# Fitting an antibody to a LysM domain

The binder covers the end of a helix, the long loop that follows it, and neighbouring strands of a LysM domain-containing protein from Pseudonocardiaceae. This surface offers exposed backbone, a few acidic side chains and small hydrophobic patches. The binder is an antibody Fv.

Target sequence: MAALAAAAISLVYLQASGISGVPDRTTTAHVQVGETLRDVAERSAPGSDPEAVAERISELNGLGGPDAVVRPGQALTVPDGLPAP

Starting design: VH: EVQLQESGPSLVKPSQTLSLTCSVTGDDVSKHAWSWIRKFPGNKLEYMGYISPLGITNYHPSLKSRISITRDTSKNQHYLQLSSVTTEDTATYYCANGSLKYWGEGTLVTVSA VL: DIVLTQSPATLSVTPGDSVSLSCRASQSVIRSLHWYQQKSHESPRLLIKYANRLESGIPSRFSGSGSGTDFTLSINSVETEDFGMYFCQQGLLQPHTFGGGTKLEIK

The two are predicted to dock like this:
């Protein structure tokens, strides 16, 4: 119990601090209904600054910046900040 | 330093397919998005589309039935094909990176009988 | 498509003058508006991205302002190398669109 709680606290602290840089590894993500580019950034690389990830997504997909409009179902190449399966 | 250079025929007949190559030096084609832009007579610029590092493409809606952007990572090149051309496709064609910061020199393509 | 209207079409000035070029969007582009210079026989050169962020290596006499629908490129004390075409480009919506350009020429 104590070891699991300490590990969970450490993971939350690292995420809250935004210490992780934008991952170099990429994967495909599909835009969900109602999502902005920043929303896609948050779920694809949650340990990284979402503004920086959104900027990187825009570069990877020929978009015009982190405010660029995306459509539901649109496929994007995104930084992959999730644990490997 | 990233450098881009377009190559291909300068004259294409109507109804043929326009095929252009963008050769990239100073970076790995597989790691970035790549765009094509064309400039018509009269200084009108048109964004044609891009290809992402994982091969995802997005095209201008008016071109979607006729355009293909592809790449060959072993040659460090990416390509534009535009089918069924007319004289209205006469333009200077540029390749660029995804953020439109680095551009090739441009190549004039004339569509004429 | 978002239409970008640039004015004036041509601007004739003497080196040393300060000028402003206008770009007006048909609907809000927030700050996803970028400025390019294209000299004769050259490729477009990115000057300013996101309305007011000056690109590395671009002289500080260039600046950008605006948001939403009305944007301005300013050149403080035009130099002889500044003559050429200037284009705005919006990146908010696909397809990305460009303005028709402003020609900056020597008086």
């Amino acid at each position: 119990m104590a070891a699991l709680a300490a590990a969970a606290i450490s993971l939350v602290y690292l995420q809250a601090s935004g210490i992780s840089g934008v991952p170099d590894r990429t994967t495909t993500a599909h835009v969900q209904v109602g999502e902005t580019l920043r929303d896609v950034a948050e779920r694809s690389a949650p340990g990284s600054d979402p503004e920086a990830v959104a900027e990187r997504i825009s570069e990877l997909n020929g978009l015009g910046g982190p405010d660029a409009v995306v459509r539901p179902g649109q496929a994007l190449t995104v930084p992959d900040g999730l644990p490997a399966p | 330093e990233v450098q881009l250079q377009e190559s291909g025929p300068s004259l294409v007949k109507p109804s043929q397919t326009l095929s252009l190559t963008c050769s990239v030096t100073g970076d790995d084609v597989s790691k970035h998005a790549w765009s094509w832009i064309r400039k018509f007579p009269g200084n009108k610029l048109e964004y044609m589309g891009y290809i992402s590092p994982l091969g995802i493409t997005n095209y201008h809606p008016s071109l979607k039935s006729r355009i293909s952007i592809t790449r060959d990572t072993s040659k460090n090149q990416h390509y534009l094909q535009l089918s069924s051309v007319t004289t209205e496709d006469t333009a200077t064609y540029y390749c660029a990176n995804g953020s439109l910061k680095y551009w090739g020199e441009g190549t004039l393509v004339t569509v004429s009988a | 498509d978002i239409v970008l209207t640039q004015s004036p079409a041509t601007l004739s000035v003497t080196p040393g003058d300060s000028v402003s070029l206008s770009c007006r969007a048909s609907q809000s582009v927030i700050r996803s508006l970028h400025w390019y210079q294209q000299k004769s026989h050259e490729s477009p050169r990115l000057l300013i991205k996101y309305a007011n962020r000056l690109e590395s290596g671009i002289p500080s006499r260039f600046s950008g302002s605006g948001s939403g629908t009305d944007f301005t490129l300013s050149i403080n004390s035009v130099e002889t190398e500044d003559f050429g075409m200037y284009f705005c480009q919006q990146g908010l919506l696909q397809p990305h669109t460009f303005g028709g350009g402003t020609k900056l020429e020597i008086k």

All structures and binding effects here are computed, and only experiments could confirm them. Binder residues carry H: (heavy chain) or L: (light chain), target residues have no prefix, and numbering is sequential along each chain. Each variant is built on and compared with the template, the best design so far.

## 1. H:K31R + L:Q94R

Does H:K31R + L:Q94R leave predicted binding intact? No, it impairs it severely.

H:K31 in CDR-H1 only grazes R56 and L60, as L:Q94 in CDR-L3 does L63, V69 and Q74. H:R31 makes a backbone hydrogen bond to R56, L:R94 bonds to the backbone of N61, and H:S99 comes to rest on E59. These added contacts do not explain the loss, and neither mutation can be blamed individually.

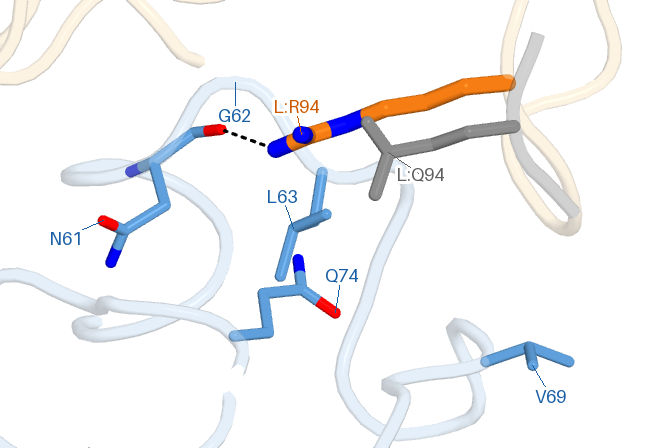
L:Q94R near N61, L63, V69 and Q74, with the old side chain gray, the new one orange and target residues blue. Dashes in these pictures mark polar contacts in a single prediction; some don't hold up in repeat predictions, and the text doesn't count them.

## 2. H:Y50R + L:L92F

With H:Y50R + L:L92F, is the binder predicted to be stronger or weaker? Much weaker.

H:Y50 in CDR-H2 lies against N61 and G62 and hydrogen-bonds to the N61 backbone. L:L92 in CDR-L3 contacts D67 and V69, pairing backbones with the latter. The variant has no reliable docked position. Swapping a flat ring for a flexible, charged arginine may be costly, but the two effects are not separated.

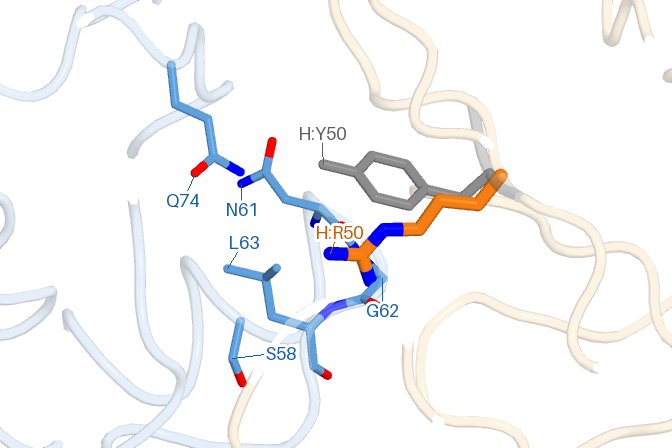
H:Y50R near N61, G62 and L63, with the variant laid onto the template's pose.

## 3. L:S32Y

Keep, cut or indifferent on L:S32Y? Cut; predicted binding worsens sharply.

The small serine in CDR-L1 sits at the edge of contact with G64 and D67. With tyrosine, the complex cannot be placed with confidence. A likely reading is that the target loop passes too close for an aromatic ring.

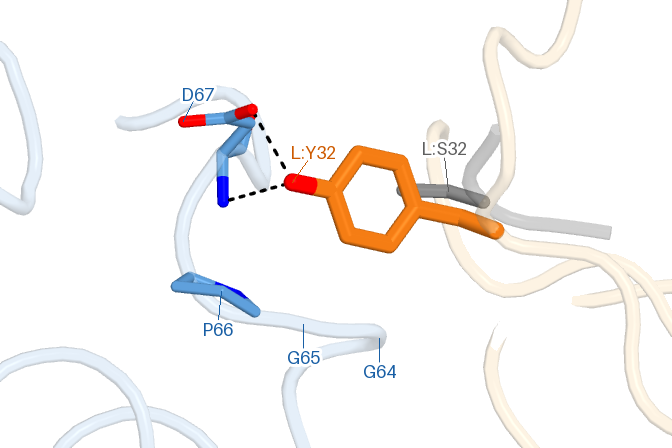
L:S32Y beside G64, G65, P66 and D67.

## 4. H:L54I

Which is expected to bind more tightly, the H:L54I variant or the template? The template, by far.

H:L54 in CDR-H2 rests on T26, T27 and T77, while the isoleucine variant yields no dependable pose. The two side chains are similarly hydrophobic, so shape may matter: isoleucine branches closer to the backbone.

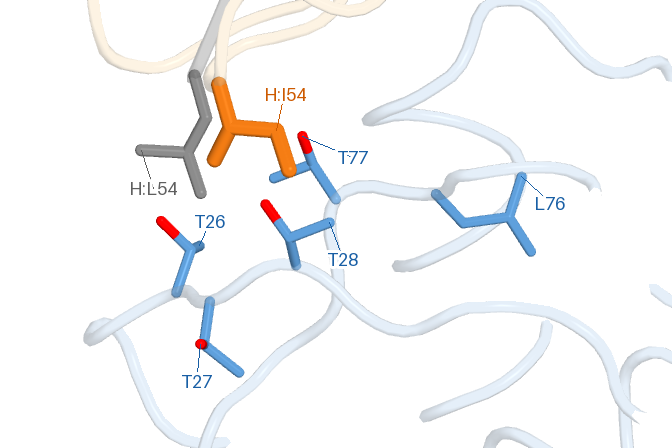
H:L54I near T26, T27, T28 and T77, with the variant superimposed on the template's pose.

## 5. H:A33V + L:I30L

Does H:A33V + L:I30L hurt or help modelled binding? It hurts badly.

H:A33 in CDR-H1 fits against L60 and N61 at the helix end, and L:I30 in CDR-L1 brushes D67. After the mutations the binding arrangement is uncertain. Valine might crowd the helix, though the light-chain change could also contribute.

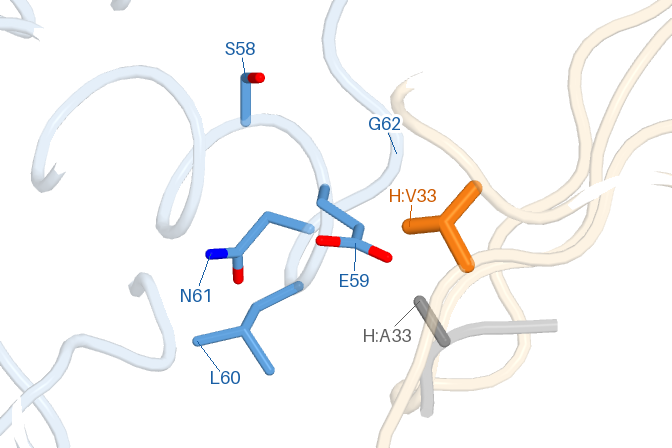
H:A33V next to E59, L60, N61 and G62.

## 6. H:L54D

How does H:L54D look for predicted binding? Poor; it deteriorates.

Aspartate gives up leucine's packing on T26, T27 and T77 for a hydrogen bond to T28. That bond probably cannot repay the lost nonpolar contact and the cost of drawing a charge away from water.

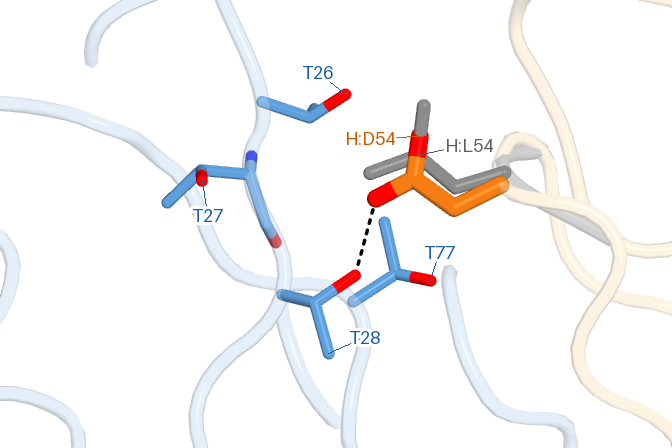
H:L54D with T26, T27, T28 and T77.

## 7. H:L54N + L:H96F

Is computed binding preserved with H:L54N + L:H96F? No, it drops steeply.

H:L54 loses its hydrophobic side chain over the threonines. L:H96 in CDR-L3, which touches L63 and hydrogen-bonds to the G62 backbone, becomes a ring unable to make that bond. No trustworthy pose emerges. The earlier replacements of H:L54 cast suspicion on the asparagine without proving it responsible.

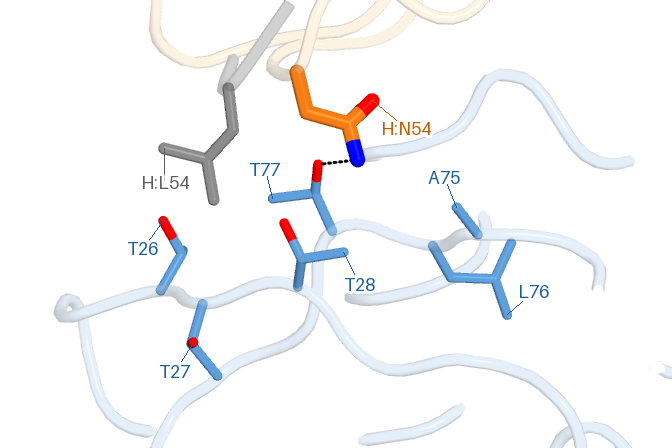
H:L54N among T26, T27, T28, A75, L76 and T77.

## 8. H:S52N

Would H:S52N give a stronger or weaker binder in the model? Stronger.

In CDR-H2, serine's hydrogen bond to T77 gives way to asparagine packing on N61. H:A33 trades its packing on L60 for a backbone-to-backbone hydrogen bond with that residue, H:L54 reaches A75 and L76, and H:Y50 lets go of N61. The gain seems to come from a reseating of the heavy chain against helix and strand. This variant becomes the template.

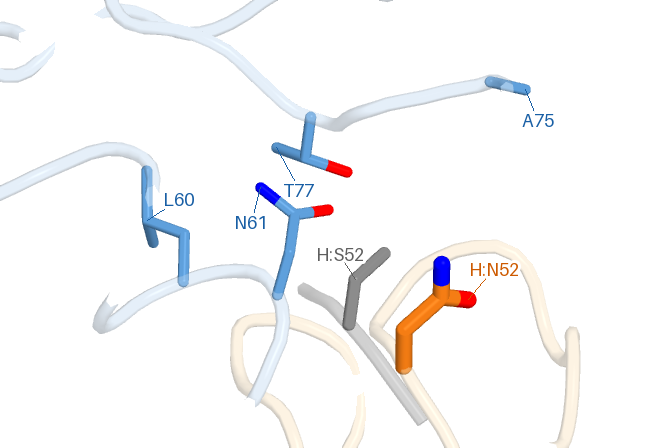
H:S52N near L60, N61, A75 and T77.

## 9. L:L93M

What is the call on L:L93M: keep, cut or indifferent? Indifferent; predicted binding is flat.

Leucine and methionine at this CDR-L3 position both lean on V69. Either nonpolar side chain appears adequate, and the template retains leucine.

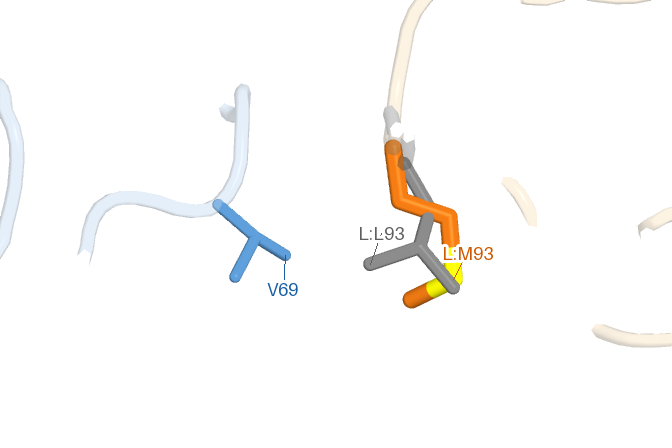
L:L93M beside V69.

## 10. H:I56L

Between the H:I56L variant and the template, which is predicted to bind more tightly? Neither; they look equivalent.

H:I56 in CDR-H2 packs on A75, L76 and T77 in the starting design, but in the current template it only skims A75. Leucine does the same. With so little contact, branching probably matters little, and isoleucine stays.

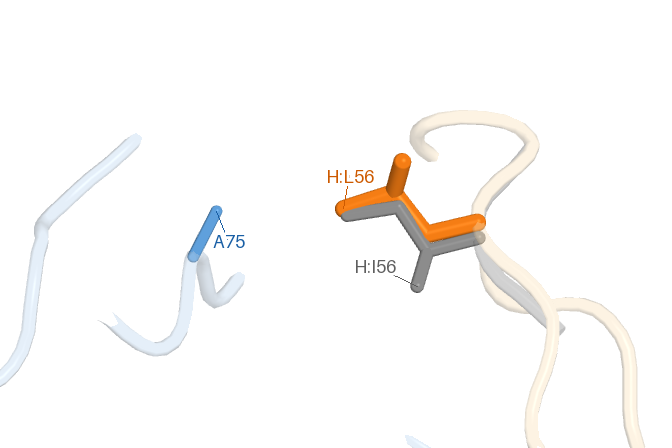
H:I56L beside A75.

## 11. L:L92Y

Does L:L92Y hurt or help predicted binding? It helps.

Tyrosine preserves leucine's packing on D67 and V69 and the backbone pairing with V69. Elsewhere, H:N52 gains a hydrogen bond to N61 and L:S32 one to the G64 backbone, while H:S99 loses a contact with E59. A broad ring with a polar tip may suit this partly acidic, partly hydrophobic surface. The result also suggests that an aromatic ring here is not by itself the trouble in variant 2. L:Y92 joins the template.

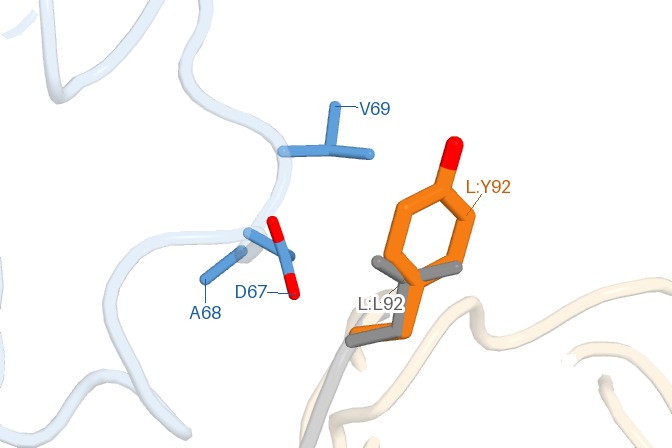
L:L92Y against D67, A68 and V69.

## 12. L:P95I + L:H96F

What is the computed outlook for L:P95I + L:H96F? Promising: binding improves.

Position L:95 makes no lasting target contact as either proline or isoleucine. L:H96, which by now packs only on L63, becomes a phenylalanine covering both L63 and G64. The neighbouring L:Q94 settles on L63 and hydrogen-bonds to Q74 and the V69 backbone. H:N52 and L:S32 lose their recent hydrogen bonds, and H:L54 loses a contact with T28.

Removing proline may let CDR-L3 adjust while phenylalanine supplies a nonpolar face for L63, but the credit belongs to the pair. L:F96, also present in variant 7, is evidently acceptable in this setting. Both mutations enter the template.

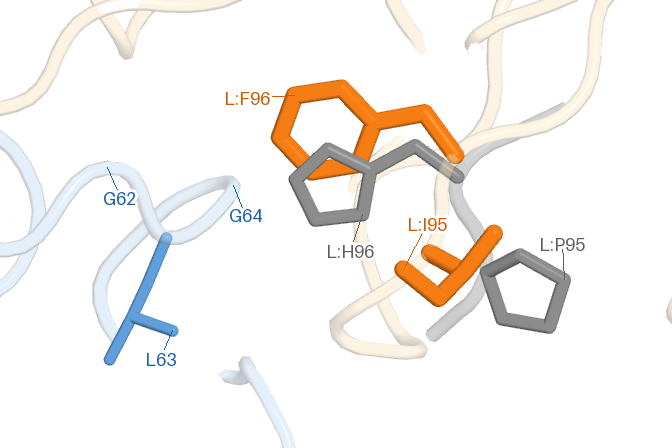
L:P95I + L:H96F near G62, L63 and G64.

## 13. L:G91H

Does modelled binding survive L:G91H intact? No, it is heavily impaired.

L:G91 in CDR-L3 lies just within reach of G64 and A68. Histidine presses on G64 and bonds to its backbone, and L:L93 gains packing on V69, but L:H34 loses its own hydrogen bond to the G64 backbone. The new ring appears to displace an established partner from a spot with little spare room.

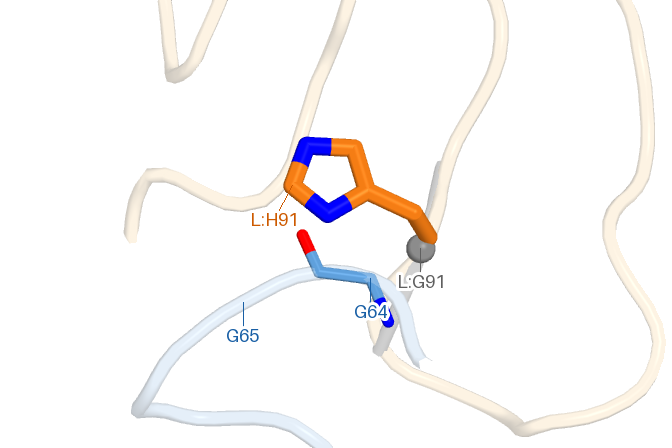
L:G91H beside G64 and G65.

## 14. L:S32T

Should L:S32T make a stronger or weaker binder, by prediction? Neither; it is comparable to before.

Serine lightly touches G64, D67 and A68, whereas threonine packs on G64. L:Y50 gains a hydrogen bond to E55 and L:Y92 regains packing on D67, without a net benefit. The site seems to accept an extra methyl group, though not the ring of variant 3. Serine remains.

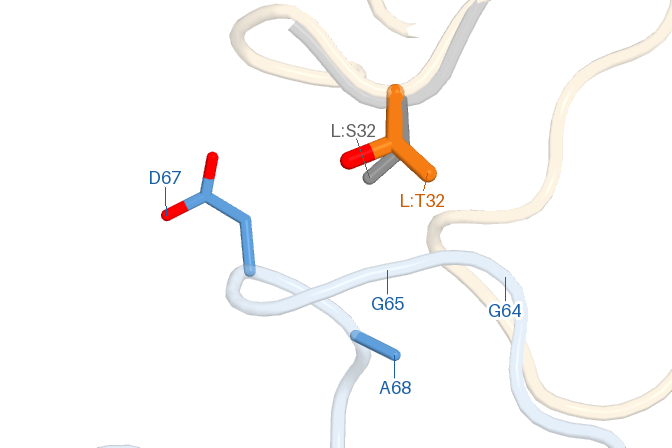
L:S32T near G64, G65, D67 and A68.

## 15. L:Y50Q

Is L:Y50Q one to keep, cut or be indifferent about? Indifferent; expected binding hardly moves.

The CDR-L2 tyrosine lies across E55, G65 and P66, while glutamine makes only glancing contact with G64 through D67. The contacts do not explain why losing this packing costs so little. The template keeps tyrosine.

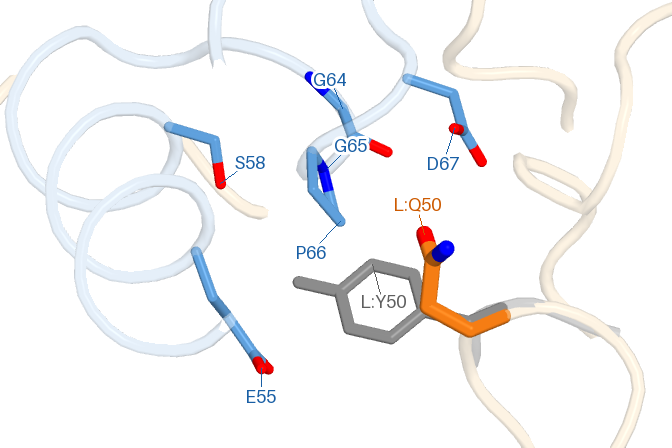
L:Y50Q near E55, G64, G65, P66 and D67.

## 16. H:G98A

Which binds more tightly in the model, the H:G98A variant or the template? The template does.

H:G98 in CDR-H3 just meets G62, and alanine extends that faint contact to E59. L:Y92 picks up D67, but the backbone hydrogen bond between H:A33 and L60 disappears. The added methyl may nudge the heavy chain off the helix end or restrict the loop's shape.

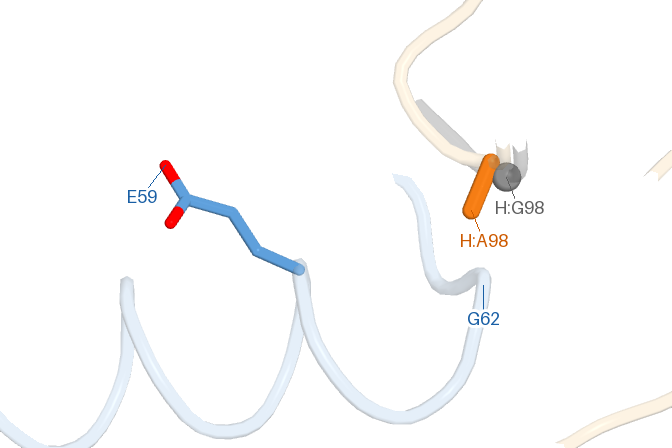
H:G98A near E59 and G62.

## 17. L:F96W

Is L:F96W predicted to hurt or help binding? It hurts greatly.

Tryptophan extends phenylalanine's footprint on L63 and G64 to G62. L:S32 bonds to the G64 backbone, and L:Y92 and L:L93 gain packing on D67 and V69, respectively. However, L:Q94 loses its contact with L63 and its hydrogen bonds to V69 and Q74. The larger ring plausibly forces this glutamine away, at a cost the additions cannot cover.

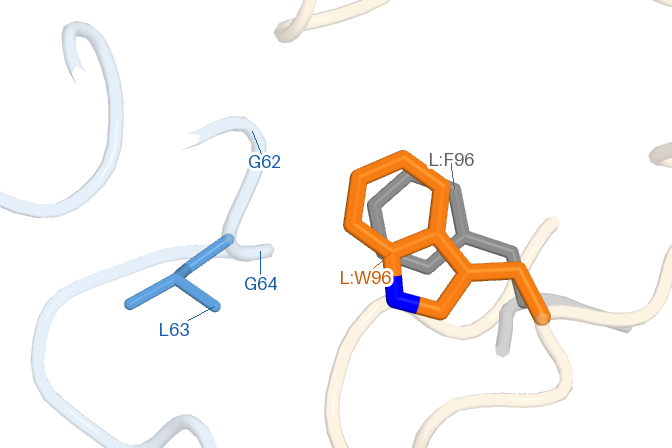
L:F96W against G62, L63 and G64.

## 18. L:L93P

How does predicted binding fare with L:L93P? Very poorly; it falls a long way.

L:L93 makes only marginal contact with V69 in this template, yet proline leaves the complex without a convincing pose. Since methionine is tolerated in variant 9, the likely problem is the backbone. Proline restricts it and removes an amide hydrogen between L:Y92 and L:Q94, both of which bond to V69.

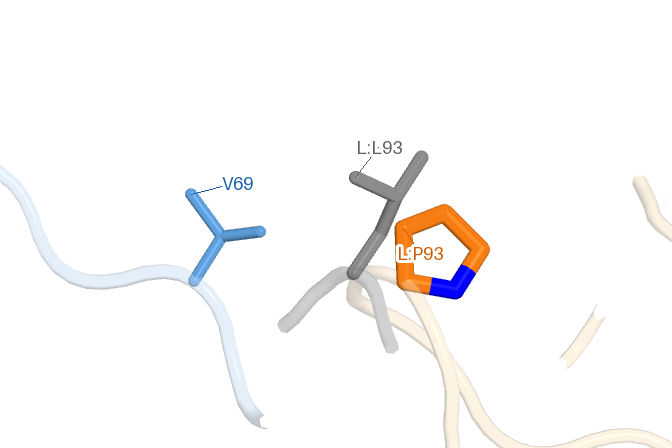
L:L93P beside V69.

## What this target wants from a binder

The best design is variant 12, which carries H:S52N + L:L92Y + L:P95I + L:H96F. It is predicted to bind far better than the starting design, and its interface is modelled with confidence.

Final design: VH: EVQLQESGPSLVKPSQTLSLTCSVTGDDVSKHAWSWIRKFPGNKLEYMGYINPLGITNYHPSLKSRISITRDTSKNQHYLQLSSVTTEDTATYYCANGSLKYWGEGTLVTVSA VL: DIVLTQSPATLSVTPGDSVSLSCRASQSVIRSLHWYQQKSHESPRLLIKYANRLESGIPSRFSGSGSGTDFTLSINSVETEDFGMYFCQQGYLQIFTFGGGTKLEIK

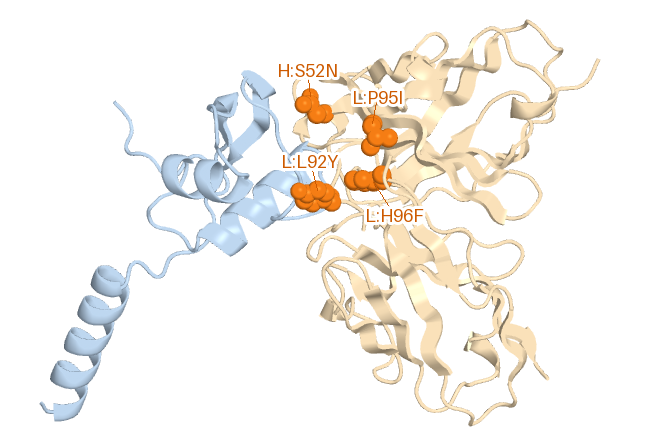
The whole final complex, with the target pale blue, the binder pale orange and side chains that differ from the start as orange spheres.

Along the target loop, the predictions favor backbone hydrogen bonds supported by well-fitted rings. L:H34 bonds to G64, tyrosine at L:92 pairs backbones with V69 and packs on it, and glutamine at L:94 bridges V69 and Q74. Phenylalanine at L:96, introduced together with isoleucine at L:95, covers L63 and G64.

At the helix end and strand, they favor asparagine at H:52 and compact nonpolar side chains around it. H:A33 pairs backbones with L60, H:P53 rests on L60 and T77, and H:L54 covers A75 and L76, with leucine outperforming both isoleucine and aspartate. The acidic E55 forms salt bridges with framework residue L:K49 and with L:R53 in CDR-L2, suggesting a place for positive charge, though neither is tested by mutation.

The predictions also favor leaving space: glycine at L:91 and H:98, and serine or threonine at L:32. Conservative swaps at H:56 and L:93 make little difference, as does glutamine at L:50. They disfavor proline at L:93, tryptophan at L:96, and added bulk that wins new contacts at the expense of existing hydrogen bonds to the target backbone.